A phenylalanine on a helix gives this site its landmark: an aromatic ring beside a loop bearing glycine, arginine and glutamate. Farther along lie a hydrophobic patch, formed largely by strands, and a helical arginine. The target is the molybdopterin synthase sulfur carrier subunit from the TACK group of archaea, and the binder is a nanobody.

Target sequence: MTKVKVLVFVSLRDKVGWSQKEVMVDGDKIRDLLKSIKSVDGRSLYEIVTENGKLRPNFLILLNGREISFLNGLNTKIKDGDTISIFPPAGGG

Starting nanobody: QVQLVESGGGLVQAGGSLRLSCAASGSIFSIYVNGWYRQAPGKQRELVAVITRGGRAFYADSVEGRSTISSDNAKNTVYLQLSSLKPEDTAVYYCNAHVEYLSPSGKKYTYWGQGTQVTVSS

Backbone model:
């Protein structure tokens, strides 16, 4: 289990019901983190932010201030104490 | 390579304002996203604000409503305007830039500045 802090922004706050949370992850990848987070409608955050195993366009995910496409994408490793920030596309009104 | 130079930090009274700047220079590149972070003594570095290439801005809860991040793409400079400053905002403020080089490989790098001190007195 990996313990990380997750920040979510704008419309994602409404989808998960919080703005930040410590999450226990079964696994050590960003992909595993996204699957561990449930939205208020029952879908995982993975289902909301990905399509066909890839991050949907204009979503942004930072690991300790580094954008994951500059690392290993959804396969980027996480460790205890990491901070992950997740940003939606523009809009949401 | 890209160099980031932060400026605009200093000593300010509570309730005051500061404008931080982060200028990027170097070879031909494009910036995908800029961020401002801060680190107070004894604390972990924390996100303050993020701005994307398209101009979308995002703010940490602790500064939302009291800060504005903006960019001047012609000058490759990102700004962080801080207002209604509190002693709790005292920290070293760091900028970063996620850079894609245009040629020959389109390589991607994240650069960090050296930081600028902000001190808010009561």
């Amino acid at each position: 289990m990996t313990k990380v802090k997750v920040l979510v922004f704008v419309s994602l706050r409404d989808k998960v019901g919080w703005s930040q949370k410590e999450v226990m992850v079964d696994g050590d990848k960003i992909r595993d983190l996204l699957k561990s987070i449930k939205s208020v409608d029952g879908r995982s955050l993975y289902e909301i932010v990905t399509e066909n195993g890839k991050l949907r366009p204009n979503f942004l995910i930072l690991l300790n201030g580094r954008e994951i496409s500059f690392l290993n994408g959804l396969n980027t490793k996480i460790k205890d104490g990491d901070t992950i920030s997740i940003f939606p596309p523009a809009g949401g009104g | 390579q890209v160099q980031l130079v932060e400026s605009g930090g200093g000593l300010v009274q509570a309730g005051g304002s500061l404008r931080l700047s982060c200028a990027a220079s170097g070879s031909i590149f494009s910036i995908y996203v800029n961020g401002w972070y801060r680190q107070a003594p004894g604390k972990q570095r924390e996100l303050v604000a993020v701005i994307t290439r398209g101009g979308r801005a995002f703010y940490a809860d602790s500064v939302e409503g009291r800060s504005t991040i903006s960019s001047d793409n012609a000058k490759n400079t990102v700004y962080l305007q801080l207002s209604s400053l509190k002693p709790e905002d005292t920290a070293v403020y760091y900028c970063n830039a996620h850079v894609e080089y245009l040629s020959p490989s389109g390589k991607k790098y994240t650069y960090w500045g050296q930081g600028t001190q902000v001190t808010v007195s009561s």

Nothing here has been assayed; every structure and every effect on binding is a model's prediction. Residues are numbered sequentially along each chain, without an antibody numbering scheme. All edits are to the binder, and each trial starts from the best design so far.

Problem. Binder Phe58, in CDR2, rests against target Phe9, Val10 and Phe87. What follows from changing phenylalanine 58 to tryptophan?

Solution. Predicted binding is far weaker, with no reliable pose, and the edit is dropped. Tryptophan is also aromatic, so its larger ring system probably fits this patch poorly.

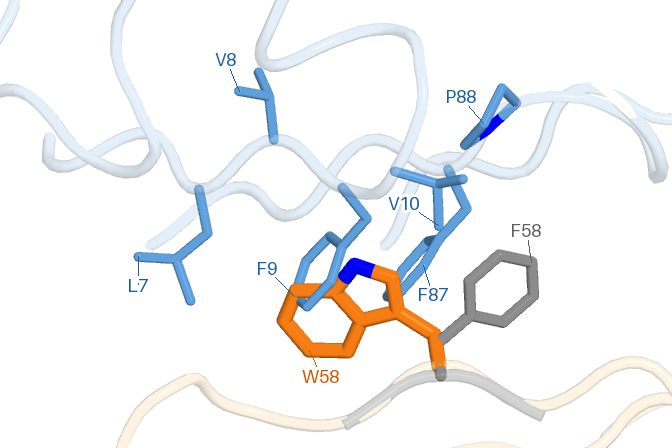
Phenylalanine 58 to tryptophan, overlaid on the earlier pose, with the old side chain gray, the new one orange and target residues, including Phe9, Val10 and Phe87, blue. Each close-up shows one of several predicted models, with close polar atoms joined by dashes; some don't hold up in repeat predictions, and the text doesn't count them.

Problem. Binder Arg56 in CDR2 touches target Ala90, binder Phe58 covers the hydrophobic patch, and Tyr109 in CDR3 grazes target Phe70. What if we change arginine 56 to lysine, phenylalanine 58 to arginine and tyrosine 109 to tryptophan?

Solution. The set is computed to be highly unfavorable and is discarded. No dependable complex emerges. A charge on the hydrophobic patch is a plausible cause, though three simultaneous edits leave the blame unsettled.

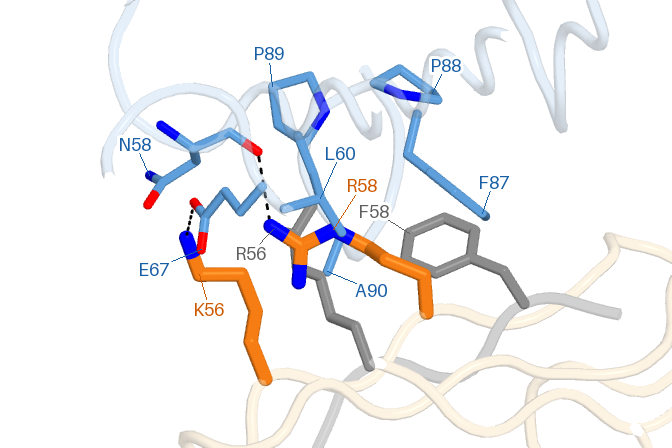
Phenylalanine 58 to arginine and arginine 56 to lysine, with target Leu60, Phe87 and Ala90.

Problem. Val50 in CDR2 meets target Phe87, while Lys108 in CDR3 lies against target Phe70. How does the design fare with valine 50 to methionine and lysine 108 to leucine?

Solution. Predicted binding is much weaker, so the starting design stands. The binder cannot be placed with confidence. Both new side chains are hydrophobic, which suggests that shape also matters beside these rings.

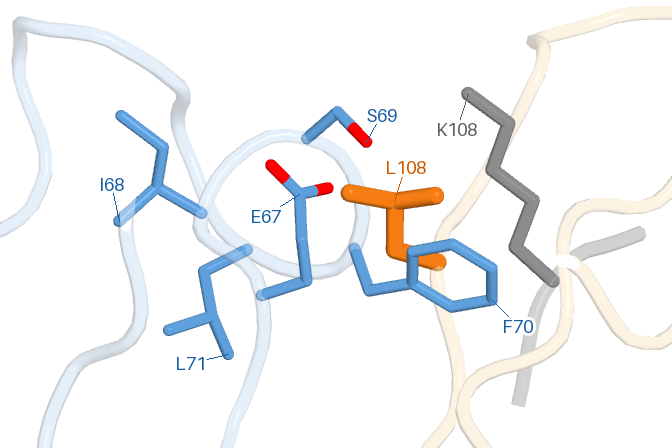
Lysine 108 to leucine, overlaid on the earlier pose, with target Ser69, Phe70 and Leu71.

Problem. Binder Phe58 sits on the hydrophobic patch, and Thr110 in CDR3 brushes target Arg66 and Phe70. What comes of phenylalanine 58 to leucine with threonine 110 to lysine?

Solution. This pair is computed to be strongly unfavorable and is left behind. With the pose uncertain, we can only suspect the lost ring, the positive charge near target Arg66, or both.

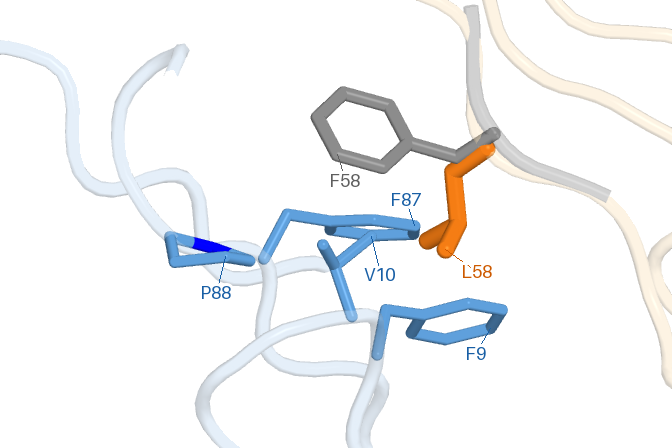
Phenylalanine 58 to leucine, overlaid on the earlier pose, with target Phe9, Val10, Phe87 and Pro88.

Problem. Val33 in CDR1 just reaches target Leu60, and binder Lys108 leans on target Phe70. What do you expect from valine 33 to serine and lysine 108 to arginine?

Solution. Predicted binding is far weaker, and neither edit is kept. There is no trustworthy pose to explain so large an effect, although serine does remove hydrophobic surface near target Leu60.

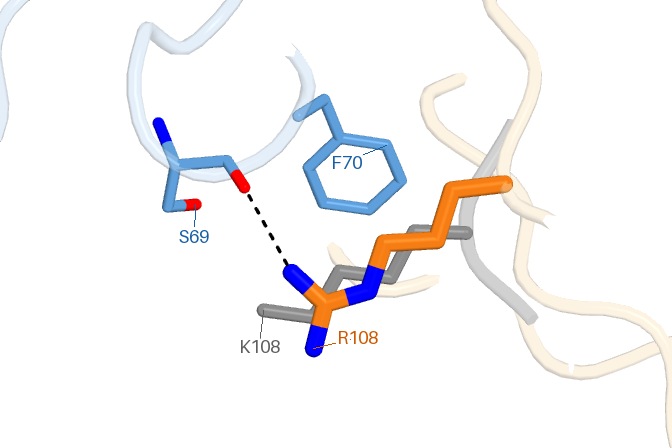
Lysine 108 to arginine, with target Ser69 and Phe70.

Problem. His98 in CDR3 hydrogen bonds to the backbone of target Gly65 and Glu67 and nestles against target Arg66, Glu67 and Phe70. What happens on changing histidine 98 to asparagine?

Solution. Predicted binding is stronger, and this becomes the best design so far. Asn98 keeps the same contacts. Elsewhere, the backbone of binder Tyr59 gains a hydrogen bond to target Arg13, while binder Trp112 loses touch with target Gly65. An amide can donate and accept hydrogen bonds much as histidine does, and its smaller size may let the binder settle more comfortably.

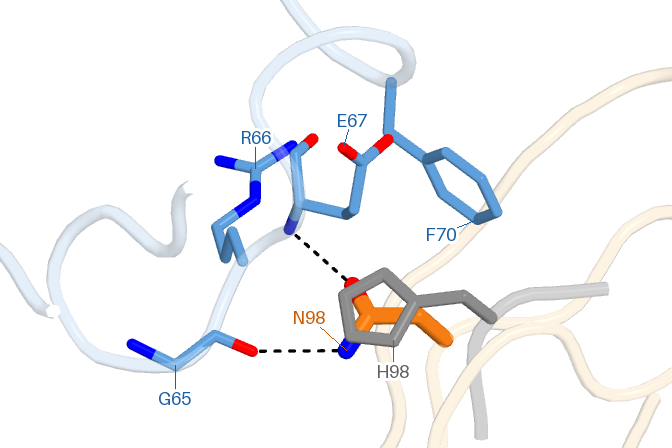
Histidine 98 to asparagine, with target Gly65, Arg66, Glu67 and Phe70.

Problem. In CDR3, Val99 skims target Phe70 and Lys108 presses against it. What is the effect of valine 99 to leucine with lysine 108 to arginine?

Solution. Predicted binding is about the same, and the edits are not carried forward. Leu99 remains peripheral, while Arg108 keeps the ring contact and adds a hydrogen bond to the backbone of target Ser69. That bond may merely replace one with water. Arginine's tolerance here casts suspicion on the earlier serine at binder position 33, though the accompanying residues differ.

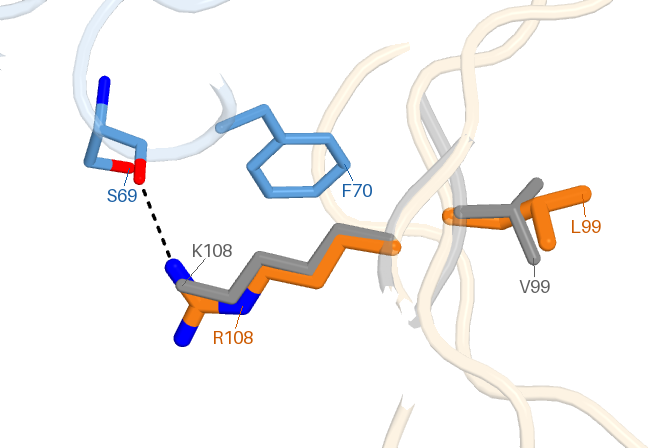
Lysine 108 to arginine and valine 99 to leucine, with target Ser69 and Phe70.

Problem. Binder Tyr59 bonds through its backbone to target Arg13, binder Asn98 bonds to the target loop, and binder Lys108 meets target Phe70. What about tyrosine 59 to phenylalanine, asparagine 98 to leucine and lysine 108 to isoleucine?

Solution. The trio is computed to be very unfavorable and is set aside. No convincing pose remains. Leucine's side chain cannot make asparagine's hydrogen bonds, a likely cost that this trial does not isolate.

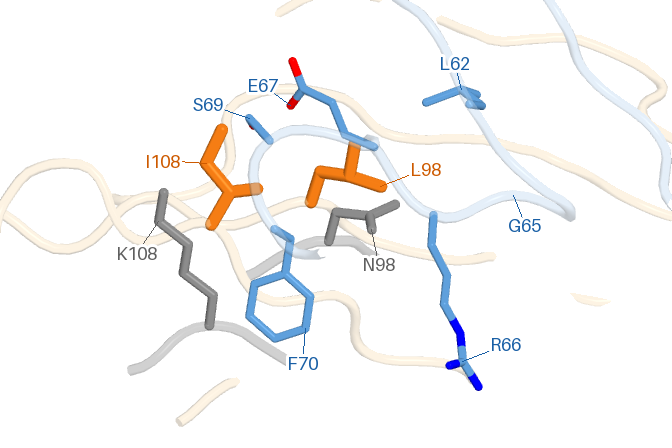
Asparagine 98 to leucine and lysine 108 to isoleucine, with target Gly65, Glu67 and Phe70.

Problem. Glu100 in CDR3 lightly touches target Phe70, and binder Thr110 now rests on target Arg66. Where do glutamate 100 to aspartate and threonine 110 to glycine lead?

Solution. Predicted binding is weaker, so both are dropped. Asp100 stays marginal, and Gly110 hardly reaches target Arg66. Target Gly65 also loses its contact with binder Tyr37 and its hydrogen bond with binder Asn96. Glycine's missing side chain and greater flexibility may loosen this region.

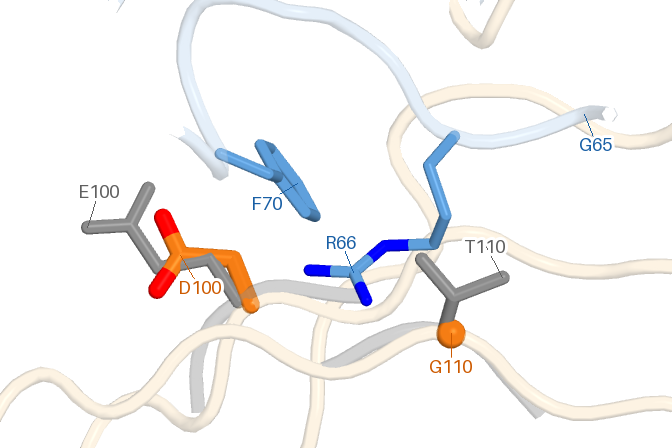
Threonine 110 to glycine and glutamate 100 to aspartate, with target Gly65, Arg66 and Phe70.

Problem. In CDR2, Val50 contacts target Phe87 and the backbone of Tyr59 holds target Arg13. How do valine 50 to serine and tyrosine 59 to asparagine turn out?

Solution. They are computed to be highly unfavorable and are not kept. The binder's placement becomes uncertain. Serine is probably a poor partner for the ring, and replacing tyrosine could also unsettle the local backbone.

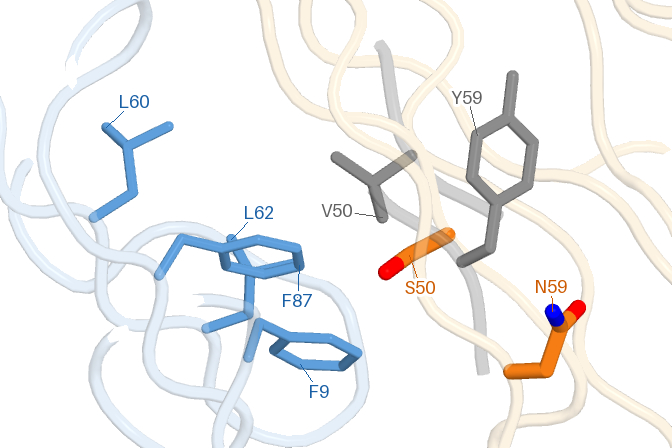
Valine 50 to serine and tyrosine 59 to asparagine, with target Phe9, Leu60, Leu62 and Phe87.

Problem. Binder Phe58 currently touches target Phe9, Val10, Phe87 and Pro88. What does phenylalanine 58 to leucine do on its own?

Solution. Predicted binding is far weaker, and phenylalanine stays. Leu58 retains only target Phe87. Since tryptophan also fares badly alone, the patch appears to need the particular size and flat face of a phenyl ring.

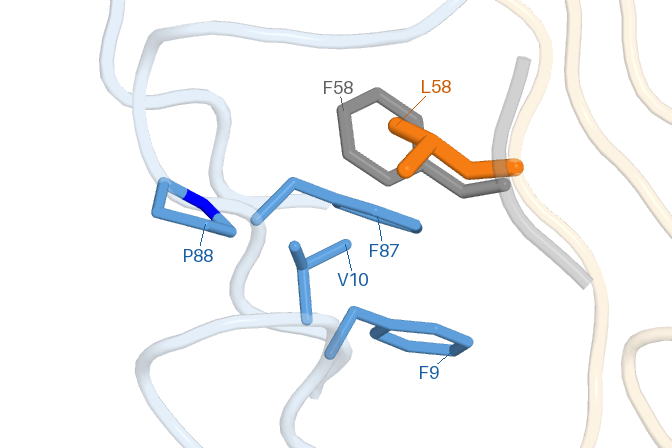
Phenylalanine 58 to leucine, with target Phe9, Val10, Phe87 and Pro88.

Problem. Binder Arg56 lies against target Ala90, while Tyr101 in CDR3 has no lasting contact with the target. What results from arginine 56 to aspartate and tyrosine 101 to leucine?

Solution. The pair is computed to be favorable, and both edits enter the best design so far. Asp56 still touches target Ala90, and Leu101 still lacks a steady partner. The contacts do not explain the gain, and neither edit can take sole credit.

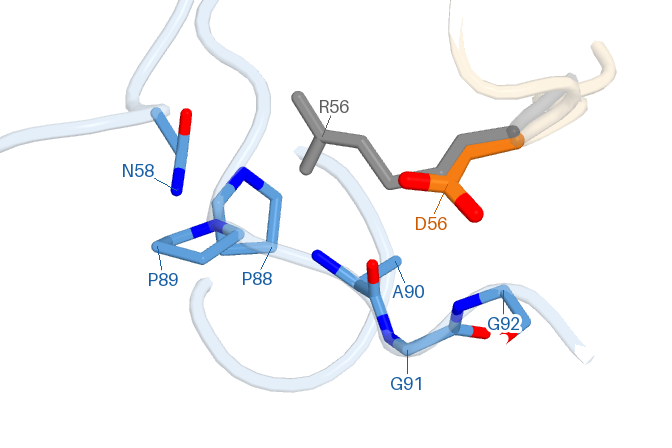
Arginine 56 to aspartate, with target Pro89, Ala90 and Gly91.

Problem. Binder Lys108 still lies against the ring of target Phe70. What if we change lysine 108 to phenylalanine?

Solution. Predicted binding is much weaker, so lysine is retained. Phe108 meets target Ala90 instead, in another part of the site, and binder Trp112 regains target Gly65. This suggests that the binder shifts its pose instead of pairing the two rings.

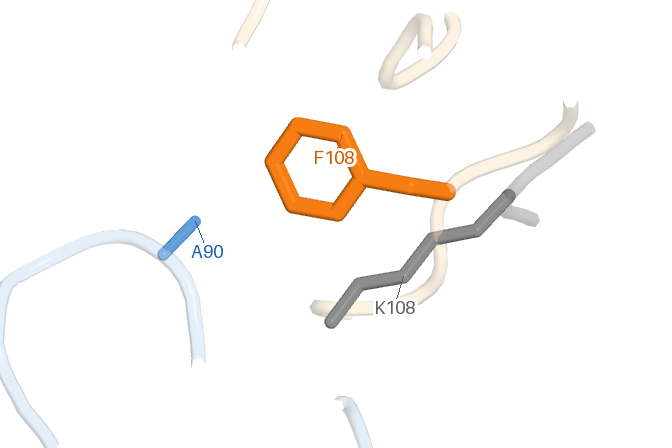
Lysine 108 to phenylalanine, with the old binder overlaid on the new pose and target Ala90 drawn.

Problem. Binder Asn96 hydrogen bonds to the backbone of target Gly65, and binder Glu100 and Tyr109 graze target Phe70. How does CDR3 take asparagine 96 to arginine, glutamate 100 to arginine and tyrosine 109 to leucine?

Solution. The combination is computed to be strongly unfavorable and is discarded, having no reliable pose. Arg96 may be too long to preserve the backbone bond, and the added positive charge may repel target Arg66.

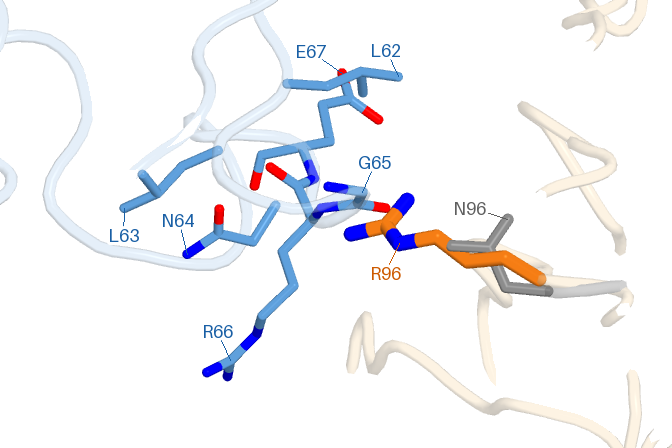
Asparagine 96 to arginine, overlaid on the earlier pose, with target Asn64, Gly65 and Arg66.

Problem. Thr52 in CDR2 makes only glancing contact with target Leu60. What comes of threonine 52 to asparagine?

Solution. The edit is computed to be roughly neutral, and threonine stays. Asn52 has no consistent target contact, so this position probably contributes little with either side chain.

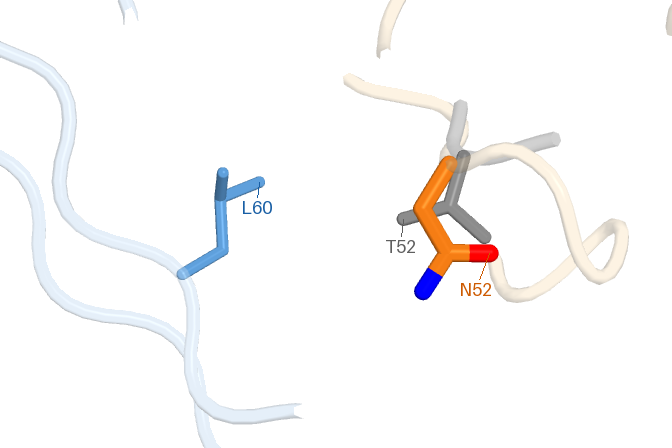
Threonine 52 to asparagine, with target Leu60.

Problem. Tyr32 in CDR1 rests on target Phe70, binder Val50 meets target Phe87, and binder Tyr109 brushes target Phe70. What follows from tyrosine 32 to arginine, valine 50 to isoleucine and tyrosine 109 to glutamate?

Solution. Predicted binding is stronger, and all three are carried forward. Arg32 keeps the ring contact and forms a salt bridge with target Glu67. Ile50 stays on target Phe87, and Glu109 remains at the fringe. The salt bridge is a plausible contributor, as is isoleucine's extra carbon on a valine-like branch, but the effects cannot be separated.

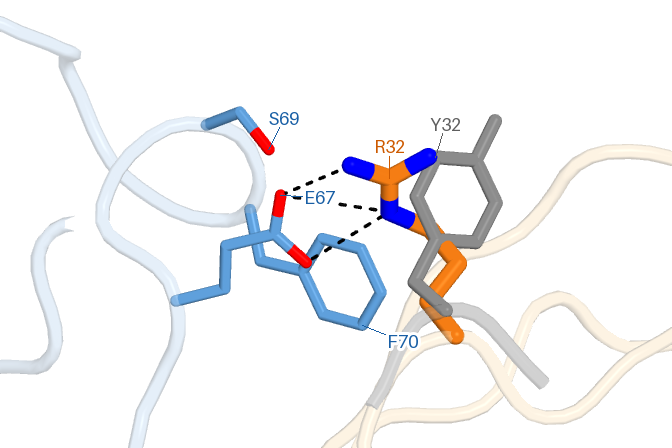
Tyrosine 32 to arginine, with target Glu67, Ser69 and Phe70.

Problem. Binder Asp56 touches target Ala90, binder Phe58 spans the hydrophobic patch, and binder Asn98 bonds to the backbone of target Gly65 and Glu67. What about aspartate 56 to tyrosine, phenylalanine 58 to tryptophan and asparagine 98 to aspartate?

Solution. Predicted binding is far weaker, and none is kept. Tyr56 holds its contact, but Trp58 reaches only target Phe87. Asp98 loses the bond to target Gly65 and brings a like charge close to target Glu67. Binder Val33 also leaves target Leu60, and binder Tyr59 releases target Arg13. Poor ring fit and charge repulsion may both contribute.

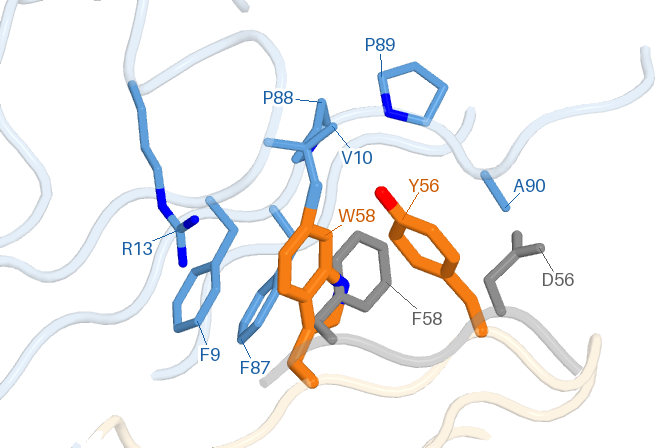
Phenylalanine 58 to tryptophan and aspartate 56 to tyrosine, with target Phe9, Phe87 and Ala90.

Problem. Binder Ile50 sits against target Phe87, and binder Thr110 against target Arg66. What do you expect from isoleucine 50 to asparagine and threonine 110 to leucine?

Solution. Together they are computed to be very unfavorable and are dropped. No credible pose is found. A polar amide probably suits the ring poorly, and leucine may crowd the target's arginine.

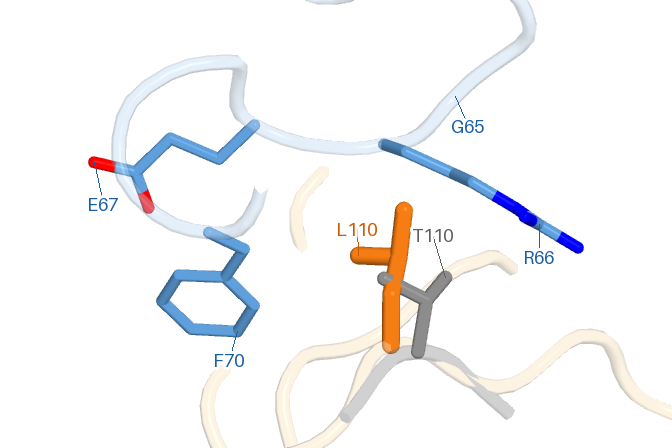
Threonine 110 to leucine, overlaid on the earlier pose, with target Gly65, Arg66, Glu67 and Phe70.

The best design overall comes from the sixteenth trial, and its predicted binding is far stronger than the starting nanobody's, with a confidently modelled interface. Its new residues are Arg32, Ile50, Asp56, Asn98, Leu101 and Glu109.

Final sequence: QVQLVESGGGLVQAGGSLRLSCAASGSIFSIRVNGWYRQAPGKQRELVAIITRGGDAFYADSVEGRSTISSDNAKNTVYLQLSSLKPEDTAVYYCNANVELLSPSGKKETYWGQGTQVTVSS

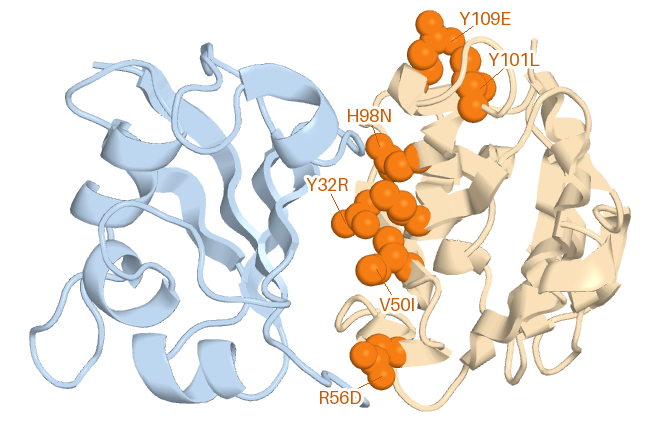
The whole final complex, with the target pale blue, the binder pale orange and the side chains that differ from the start as orange spheres.

What, then, does this target want from a binder? On the hydrophobic patch, the predictions favor phenylalanine at binder position 58, across target Phe9, Val10, Phe87 and Pro88, supported by isoleucine or valine at binder position 50. Along the backbone of target Gly65 and Glu67, they favor small neutral amides, binder Asn96 and Asn98, with binder Thr110 against target Arg66. Around target Phe70, they favor long, positively charged side chains: lysine or arginine at binder position 108 and, as part of a joint gain, binder Arg32 paired with target Glu67. Framework Asp61 and Glu64 form salt bridges with target Arg13, though no trial tests them.

The predictions argue most directly against tryptophan or leucine at binder position 58 and phenylalanine at 108. Less certainly, because the edits come in groups, they advise avoiding polar residues at binder positions 33 and 50, charge at 58, 96 or 98, aliphatic replacements at 98 or 108, and the loss of threonine at 110.